The target is a WYL domain-containing protein from Thalassospira sp., possibly just one domain of it. The site centres on a long loop rich in prolines and hydrophobic side chains, with charged residues nearby.

Target sequence: MDMLDFLEDAIDQMRVISITYAPGDRVIEPHALGRTRDGHYVLRAYQTSGATSSGKPEGWKLFRVDRIYDACGLDMKFEFPRPLYNPLDSAMRGGVIAHL

Starting minibinder, 93 residues: NNEEESTGKRDNGTQTLAEIAEDARRKVRQGDPDFSLDRSLRILRKARRKFKRKLATKKLSPDDRRYGENFLRDLKALIRVIEELRREQEARQ

In silico complex, binder last:
């Protein structure tokens, strides 16, 4: 299963996942997958734990899909979007592929 | 690099209902070519169906149920705002 298919499925099933994304592994709740106006694939997700460059291991993140080196599903689900989720995410001006 | 961010002001798709609605009004007023009221309604209505079904069919903890009901209420309010904007836009045509 390629990365885009995996991420879309995780969003559709509201599955918690682990991704490898510098500087390390992160546990996230994937909320939306789409494209920027420039055509880059991006993933909007709420990080619950793990590595961070900003020093905030918990919170909203926007990930470049081409920088996700590995991903796997965890045996956990989330039931509803996290607070402040914007279903009309402005980072996805090139189109939304999957959303909650 | 676009890995993550957390600021005092929300950005890039993390907004309150009121902020989302105000942003939508601004985009319509400005004639933003990349903003579609029809596409927005399709996204929001799909989410409404999904979470309404979950509330009706899934066994949820009391906290999850309360949160989900509040989320669905807010989502319905946003849909009404977008529908109103679409009607206003059509009336100007």
């Amino acid at each position: 299963m390629d990365m885009l298919d995996f991420l879309e499925d995780a969003i559709d099933q509201m599955r918690v996942i682990s991704i490898t994304y510098a500087p390390g592994d992160r546990v996230i709740e994937p909320h939306a997958l789409g494209r920027t106006r420039d055509g880059h694939y991006v993933l909007r997700a709420y990080q619950t734990s793990g590595a961070t460059s900003s020093g905030k291991p918990e919170g909203w993140k926007l990930f470049r899909v081409d920088r996700i080196y590995d991903a796997c599903g965890l045996d956990m689900k989330f039931e509803f979007p996290r607070p402040l989720y914007n279903p009309l995410d402005s980072a996805m001006r090139g189109g939304v592929i999957a959303h909650l | 690099n676009n890995e993550e961010e957390s600021t005092g002001k929300r950005d890039n798709g993390t907004q309150t209902l009121a902020e989302i609605a105000e942003d939508a009004r601004r985009k319509v007023r400005q004639g933003d070519p990349d903003f579609s009221l029809d596409r927005s309604l399709r996204i929001l209505r799909k989410a409404r169906r999904k979470f309404k079904r979950k509330l009706a069919t899934k066994k949820l903890s009391p906290d999850d149920r309360r949160y989900g009901e509040n989320f669905l209420r807010d989502l319905k309010a946003l849909i009404r705002v977008i529908e109103e904007l679409r009607r206003e836009q059509e009336a100007r045509q």

Every structure and binding effect here comes from computer prediction, not measurement. Each mutant is made from and compared with the incumbent, the best design so far. Edited residues belong to the binder, and the partners they touch belong to the target.

Problem: Asp32 pairs with Arg93, Leu44 covers Pro87 and Leu88, Lys54 holds Glu79, and Tyr67 lies against Phe80, Pro81 and Pro83. What does Asp32Gln + Leu44Thr + Lys54Met + Tyr67Glu do?

Solution: It ranks far worse, and the binder cannot be placed reliably. Removing salt bridges and hydrophobic packing together probably costs too much.

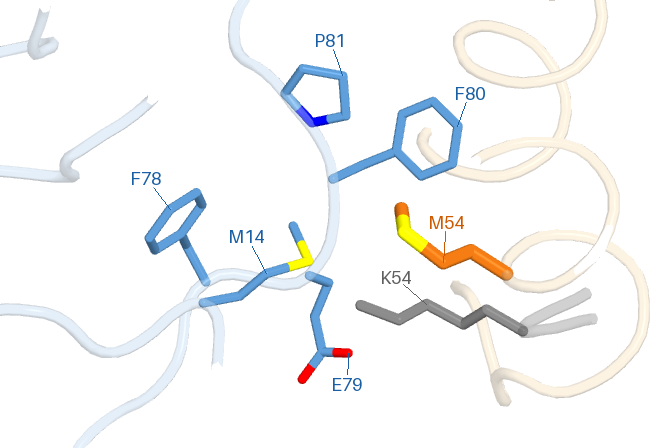
Lys54Met near target Glu79 and Phe80, with the old side chain gray, the new orange and target residues blue. Only one of the repeated predictions is pictured each time, with dashes for its possible hydrogen bonds; only those that persist from model to model count as bonds in the text.

Problem: In the binder's N-terminal tail, Glu3 pairs with Arg26, Glu4 pairs with Lys61, and Arg10 grazes Leu84. Leu44, on helix 2, covers Pro87 and Leu88. How does Glu3Tyr + Glu4Asp + Arg10Asn + Leu44Ala fare?

Solution: The modelled interaction gets weaker. The binder shifts, Tyr3 moves to Val42 and Leu62, and Ala44 keeps only Pro87. Alanine may be too small to hold the helix in place.

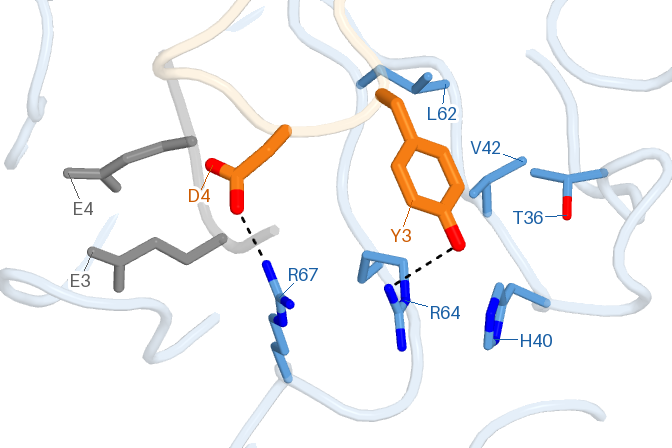
Glu3Tyr + Glu4Asp near target Val42 and Leu62, with the old binder overlaid on the new pose.

Problem: Thr16 grazes Leu84 and Ala47 grazes Leu100; Leu44 covers Pro87 and Leu88, and Phe51 nestles among Met14, Phe80, Pro81 and Leu100. What about Thr16Ile + Leu44Tyr + Ala47Phe + Phe51Tyr?

Solution: It comes out far behind in the prediction. Phe47 reaches Tyr85 and Tyr44 hydrogen-bonds to Asn86, but binder Gln15 loses its backbone bond to Leu84. The added rings may crowd the target's loop.

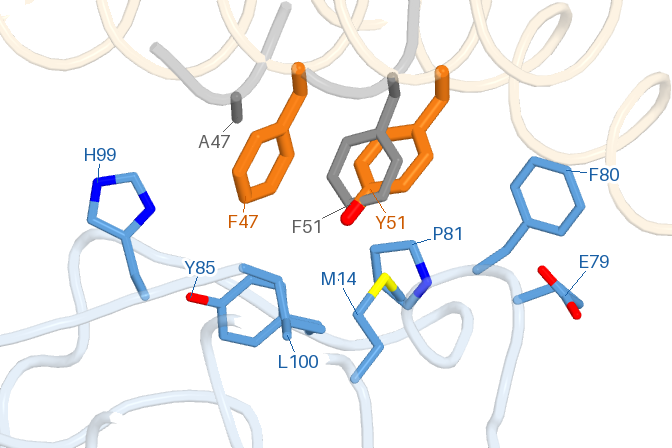
Ala47Phe + Phe51Tyr near target Met14, Phe80 and Tyr85.

Problem: Glu3 touches Tyr21, Arg26 and Ser53, while Lys46 leans on His99. What follows from Glu3Asp + Lys46Val?

Solution: The ranking hardly moves. Asp3 keeps only Ser53 and Val46 still meets His99, suggesting that neither Glu3's salt bridge nor the lysine's charge is essential.

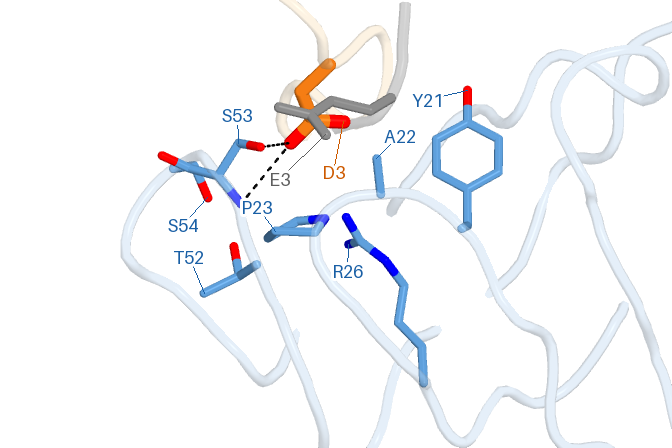
Glu3Asp near target Arg26 and Ser53.

Problem: Glu3 pairs with Arg26, and Glu5 brushes Trp60 and Lys61. Where does Glu3Leu + Glu5Ile land?

Solution: About level. Leu3 makes only glancing contact and Ile5 settles on Leu62, so this end of the tail seems adaptable.

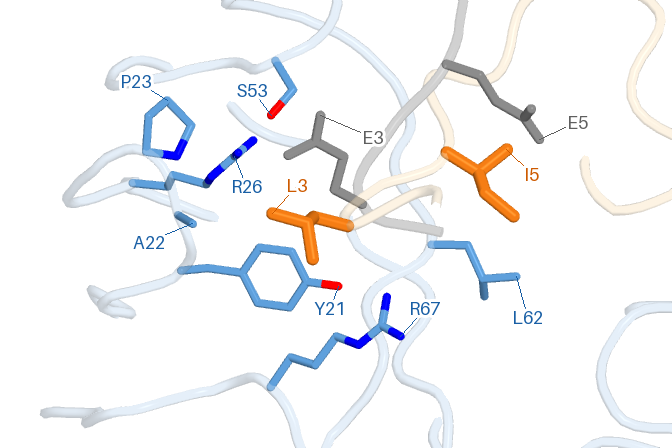
Glu3Leu + Glu5Ile near target Tyr21 and Leu62.

Problem: Lys50 touches Met14 and hydrogen-bonds to the Asp12 backbone; Gly68, on helix 3, skims Phe80. What does Lys50Glu + Gly68Tyr bring?

Solution: A much weaker modelled interaction. Glu50 lets go, Tyr68 meets Phe80, and binder Phe51 loses Met14 and Phe80. Repulsion from target Asp12 and crowding by the ring are both plausible.

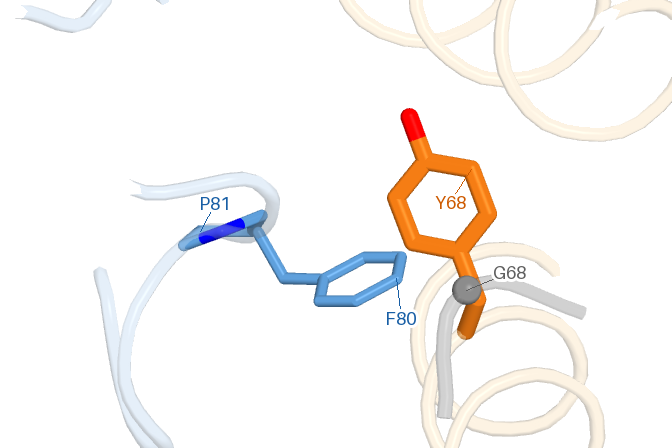
Gly68Tyr near target Phe80 and Pro81.

Problem: Glu3, Glu4, Asp32 and Lys54 form salt bridges with Arg26, Lys61, Arg93 and Glu79, respectively. How does Glu3Gln + Glu4Arg + Asp32Asn + Lys54Pro rank?

Solution: Far worse. These bridges vanish, although binder Glu5 takes over Arg26. Pro54 only grazes Phe80 and, lacking a backbone hydrogen-bond donor, may distort helix 2.

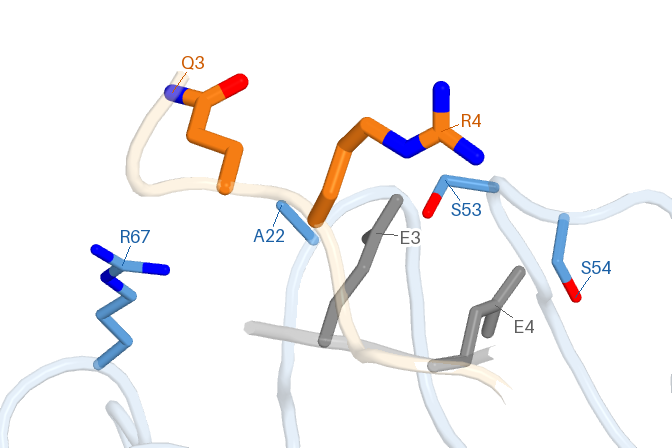
Glu3Gln + Glu4Arg near target Ala22 and Ser53, old binder overlaid.

Problem: Ser6 brushes Lys56, and Phe51 sits among Met14, Phe80, Pro81 and Leu100. Does Ser6Thr + Phe51Tyr matter?

Solution: It is predicted to be harmless. Tyr51 keeps the same partners, which suggests that this edit alone did not sink the earlier mutant containing it.

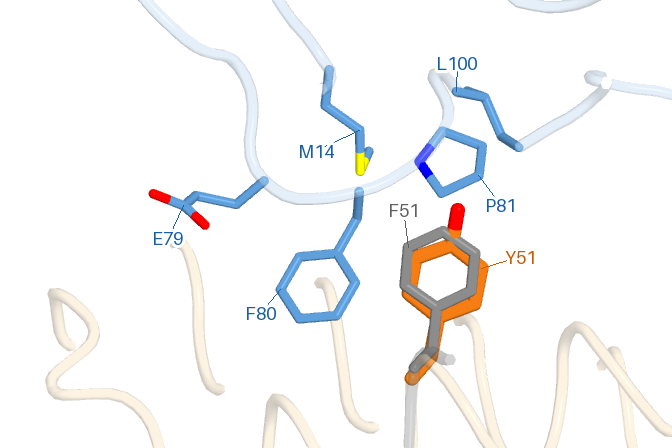
Phe51Tyr among target Met14, Phe80, Pro81 and Leu100.

Problem: Glu3 pairs with Arg26, Glu5 brushes Lys61, Gly13 bonds backbone to backbone with Asn86, and Ile43 touches Pro87, Leu88, Val96 and His99. What of Glu3Phe + Glu5Asn + Gly13Met + Ile43Phe?

Solution: It falls far behind in the prediction. Met13 trades the backbone bond for Arg44 and Trp60, and Phe43 loses Leu88 and Val96. Binder Gln15 also releases Leu84, so disrupted backbone pairing is a likely contributor.

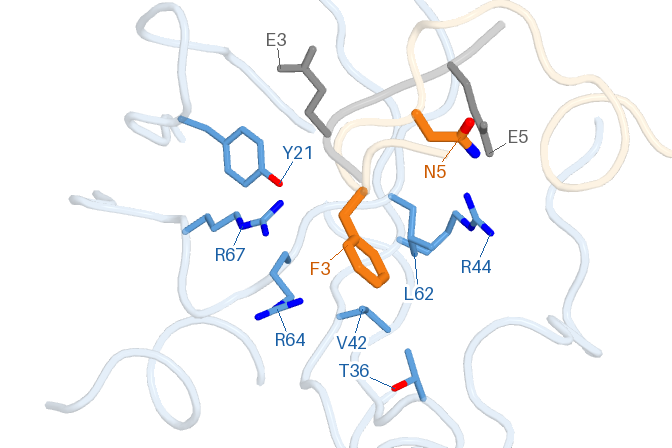
Glu3Phe + Glu5Asn near target Val42, Leu62 and Arg64.

Problem: Gln15 hydrogen-bonds to Leu84 and Asn86, Asp34 pairs with Arg37 and Arg93, and Phe51 rests on Phe80, which Gly68 skims. What happens with Gln15Leu + Asp34Trp + Phe51Leu + Gly68Leu?

Solution: The set is predicted to be very harmful. Trp34 forfeits the salt bridges, Leu15 loosens, and Leu51 keeps only Pro81. Leu68 meets Phe80, perhaps displacing helix 2 from it.

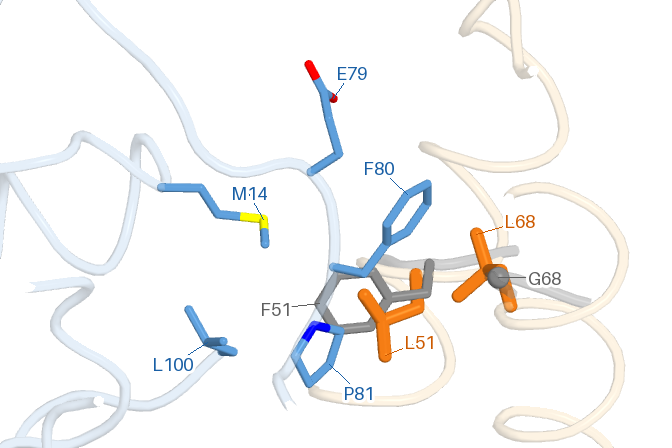
Phe51Leu + Gly68Leu near target Phe80 and Pro81.

Problem: Gln15 bonds to Leu84 and Asn86, and Lys50 touches Met14 and the Asp12 backbone. How does Gln15Leu + Lys50Arg fare?

Solution: It ranks better and becomes the incumbent. Leu15 retains the backbone bond to Leu84. Arg50 keeps its bond to Asp12, adds a salt bridge there and reaches Leu100. Arginine's reach may explain the gain, though neither edit is tested alone.

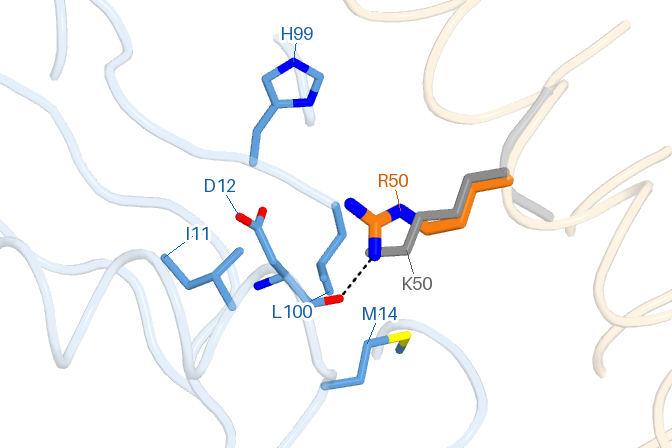
Lys50Arg near target Asp12 and Leu100.

Problem: Ile43 touches Pro87, Leu88 and His99, while Leu60, in the loop after helix 2, touches Glu79 and Phe80. What does Ile43Leu + Leu60Phe do?

Solution: The modelled interaction weakens. Leu43 keeps only His99, and Phe60 finds no new partner while binder Lys58 loses its packing against Glu79. Either altered branching or added bulk could disturb the fit.

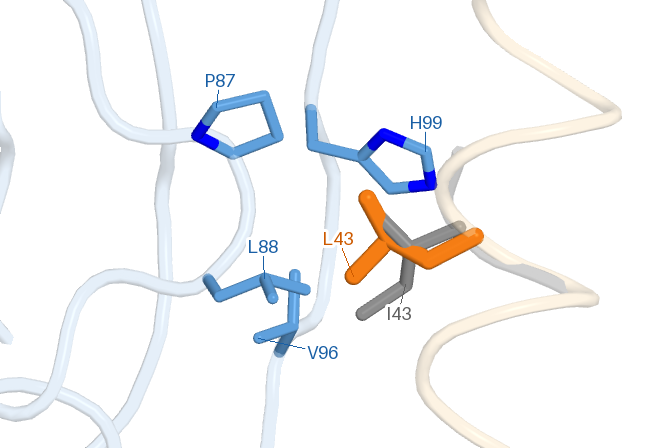
Ile43Leu near target Pro87, Leu88 and His99.

Problem: Asp34 pairs with Arg37 and Arg93, and Gly68 skims Phe80. Where does Asp34Trp + Gly68Ala come out?

Solution: Behind in the prediction. Trp34 lies against both arginines without balancing their charge. Ala68 meets Phe80 as binder Leu55 loses it, hinting that even a methyl group intrudes.

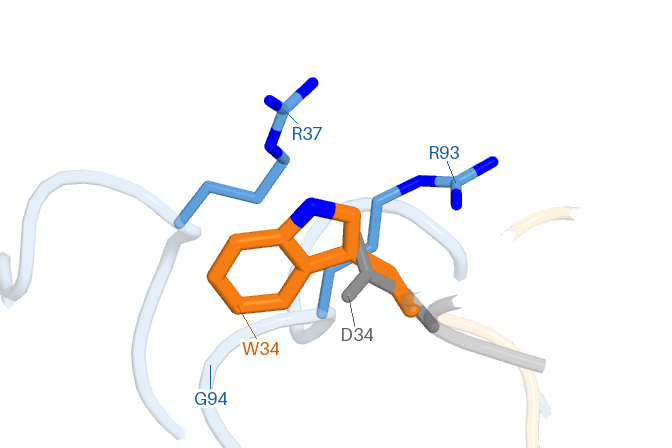
Asp34Trp near target Arg37 and Arg93.

Problem: On helix 1, Leu17 has no steady partner and Lys27 sits near Arg93. Ala47 grazes Leu100, and Phe71 rests on Pro81. What about Leu17Phe + Lys27Arg + Ala47Met + Phe71Tyr?

Solution: The modelled interaction gets stronger, and all four edits are carried forward. Met47 lies on Tyr85 and Pro87, and Arg27 hydrogen-bonds to the Leu88 backbone. Tyr71 keeps Pro81, Phe17 stays unengaged, and binder Arg50 loses its salt bridge. Flexible methionine plausibly fills a gap, but the credit cannot be divided.

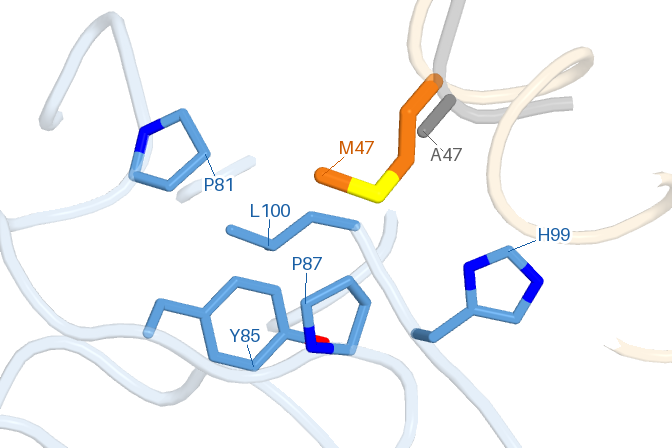
Ala47Met near target Tyr85 and Pro87.

Problem: Glu3 now lacks a steady partner, while Glu4 pairs with Arg26 and Lys61 and hydrogen-bonds along Thr52 to Ser54. What comes of Glu3Arg + Glu4Gln?

Solution: Little change in rank. Arg3 approaches Arg67 and Gln4 moves to Tyr21. Binder Glu5 picks up Arg26, possibly compensating.

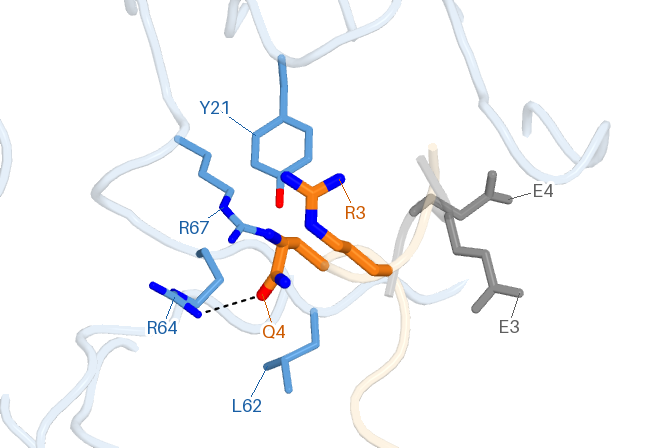
Glu3Arg + Glu4Gln near target Tyr21 and Arg67, old binder overlaid.

Problem: Glu5 pairs with Arg67, and Asp34 with Arg37 and Arg93. Leu44 covers Pro87 and Leu88, and Arg50 touches Asp12, Met14 and Leu100. How does Glu5Asp + Asp34Tyr + Leu44Phe + Arg50His rank?

Solution: About the same. Phe44 keeps both partners, but Asp5 disengages, Tyr34 only leans on Arg93, and His50 just brushes Met14. The contacts do not explain why these losses cost so little.

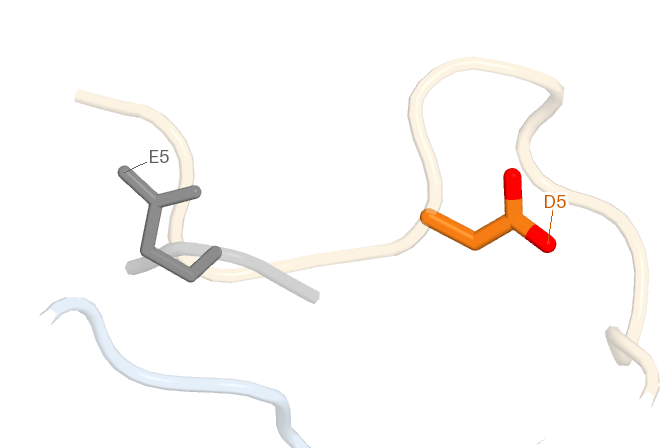
Glu5Asp, old binder overlaid, with no target residue close enough to draw.

Problem: Glu4 bridges Arg26 and Lys61, and Met47 lies on Tyr85 and Pro87. What is the effect of Glu4Leu + Met47Trp?

Solution: The pair is predicted to be harmful. Leu4 moves to Leu62 and Trp47 adds Pro81 and Leu100, yet binder Asn12 and Arg27 lose hydrogen bonds to Ser90 and Leu88. The large ring may push the target's loop away.

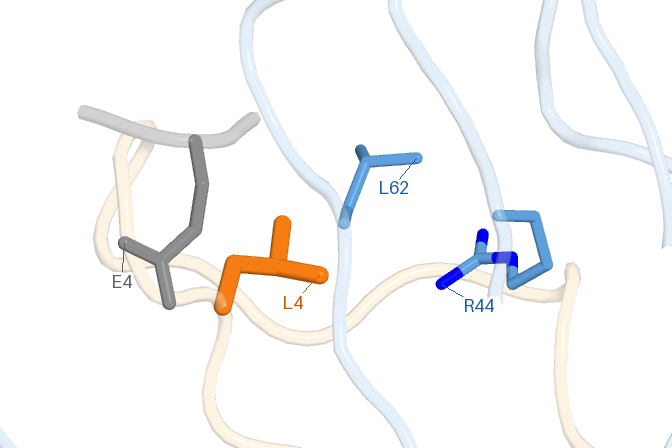
Glu4Leu near target Arg44 and Leu62, old binder overlaid.

Problem: Thr7 has no steady partner, and Arg39 grazes Val96. Does Thr7Lys + Arg39Gly shift anything?

Solution: The prediction stays about level. Neither new residue engages the target, so both positions appear peripheral.

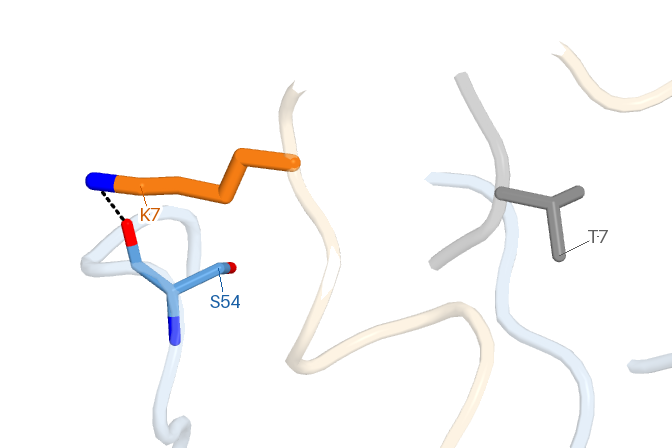
Thr7Lys near target Ser54, old binder overlaid.

Problem: Glu4 pairs with Arg26 and Lys61, and Asp11 with Arg44. How does Glu4Gln + Asp11Trp compare?

Solution: It roughly ties with the incumbent. Gln4 moves to Leu62, Trp11 finds no partner, and binder Gly13 loses its bond to Asn86. These tail contacts seem dispensable.

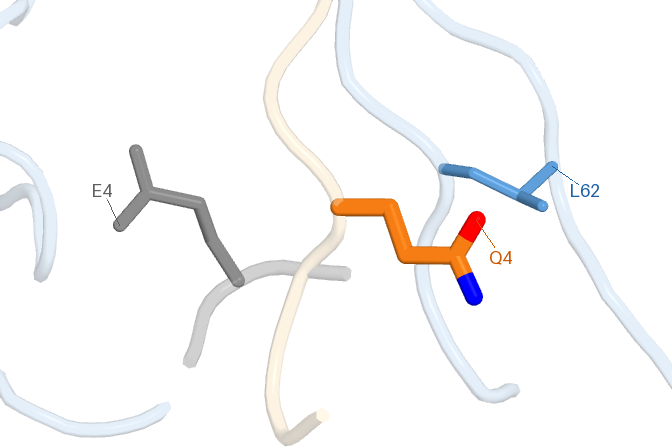
Glu4Gln near target Leu62, old binder overlaid.

The best design is Gln15Leu + Leu17Phe + Lys27Arg + Ala47Met + Lys50Arg + Phe71Tyr. It ranks far better than the start, with a confidently predicted interface.

Final sequence: NNEEESTGKRDNGTLTFAEIAEDARRRVRQGDPDFSLDRSLRILRKMRRRFKRKLATKKLSPDDRRYGENYLRDLKALIRVIEELRREQEARQ

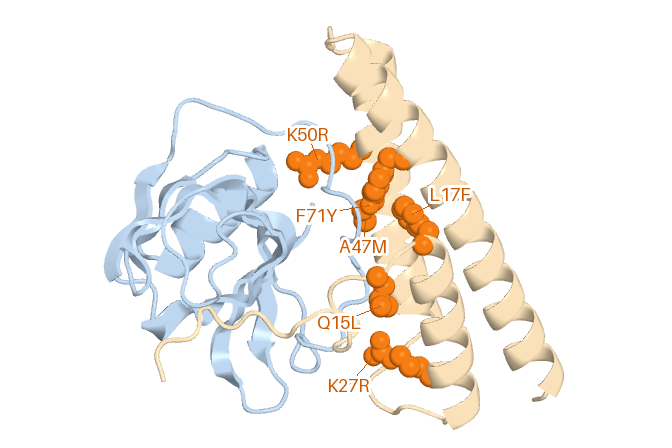
The final complex, target pale blue and binder pale orange, with side chains changed from the start as orange spheres.

What, then, does this target want? The predictions favor close hydrophobic cover of its loop from Phe80 to Leu88. On the binder, that means phenylalanine or tyrosine at 51, methionine at 47, leucine or phenylalanine at 44 and aromatic rings at 67 and 71, with Ile43 beside target His99. Around this core they favor binder Lys54 against target Glu79, arginines at 27 and 50 reaching target backbone, and backbone pairing between binder residue 15 and target Leu84. The tail's salt bridges look negotiable.

The predictions disfavor replacing binder Gly68, large rings at 47, small residues at 44, an acid at 50, tryptophan at 34 and loss of Lys54. Because every mutant combines edits, each of these preferences remains an inference.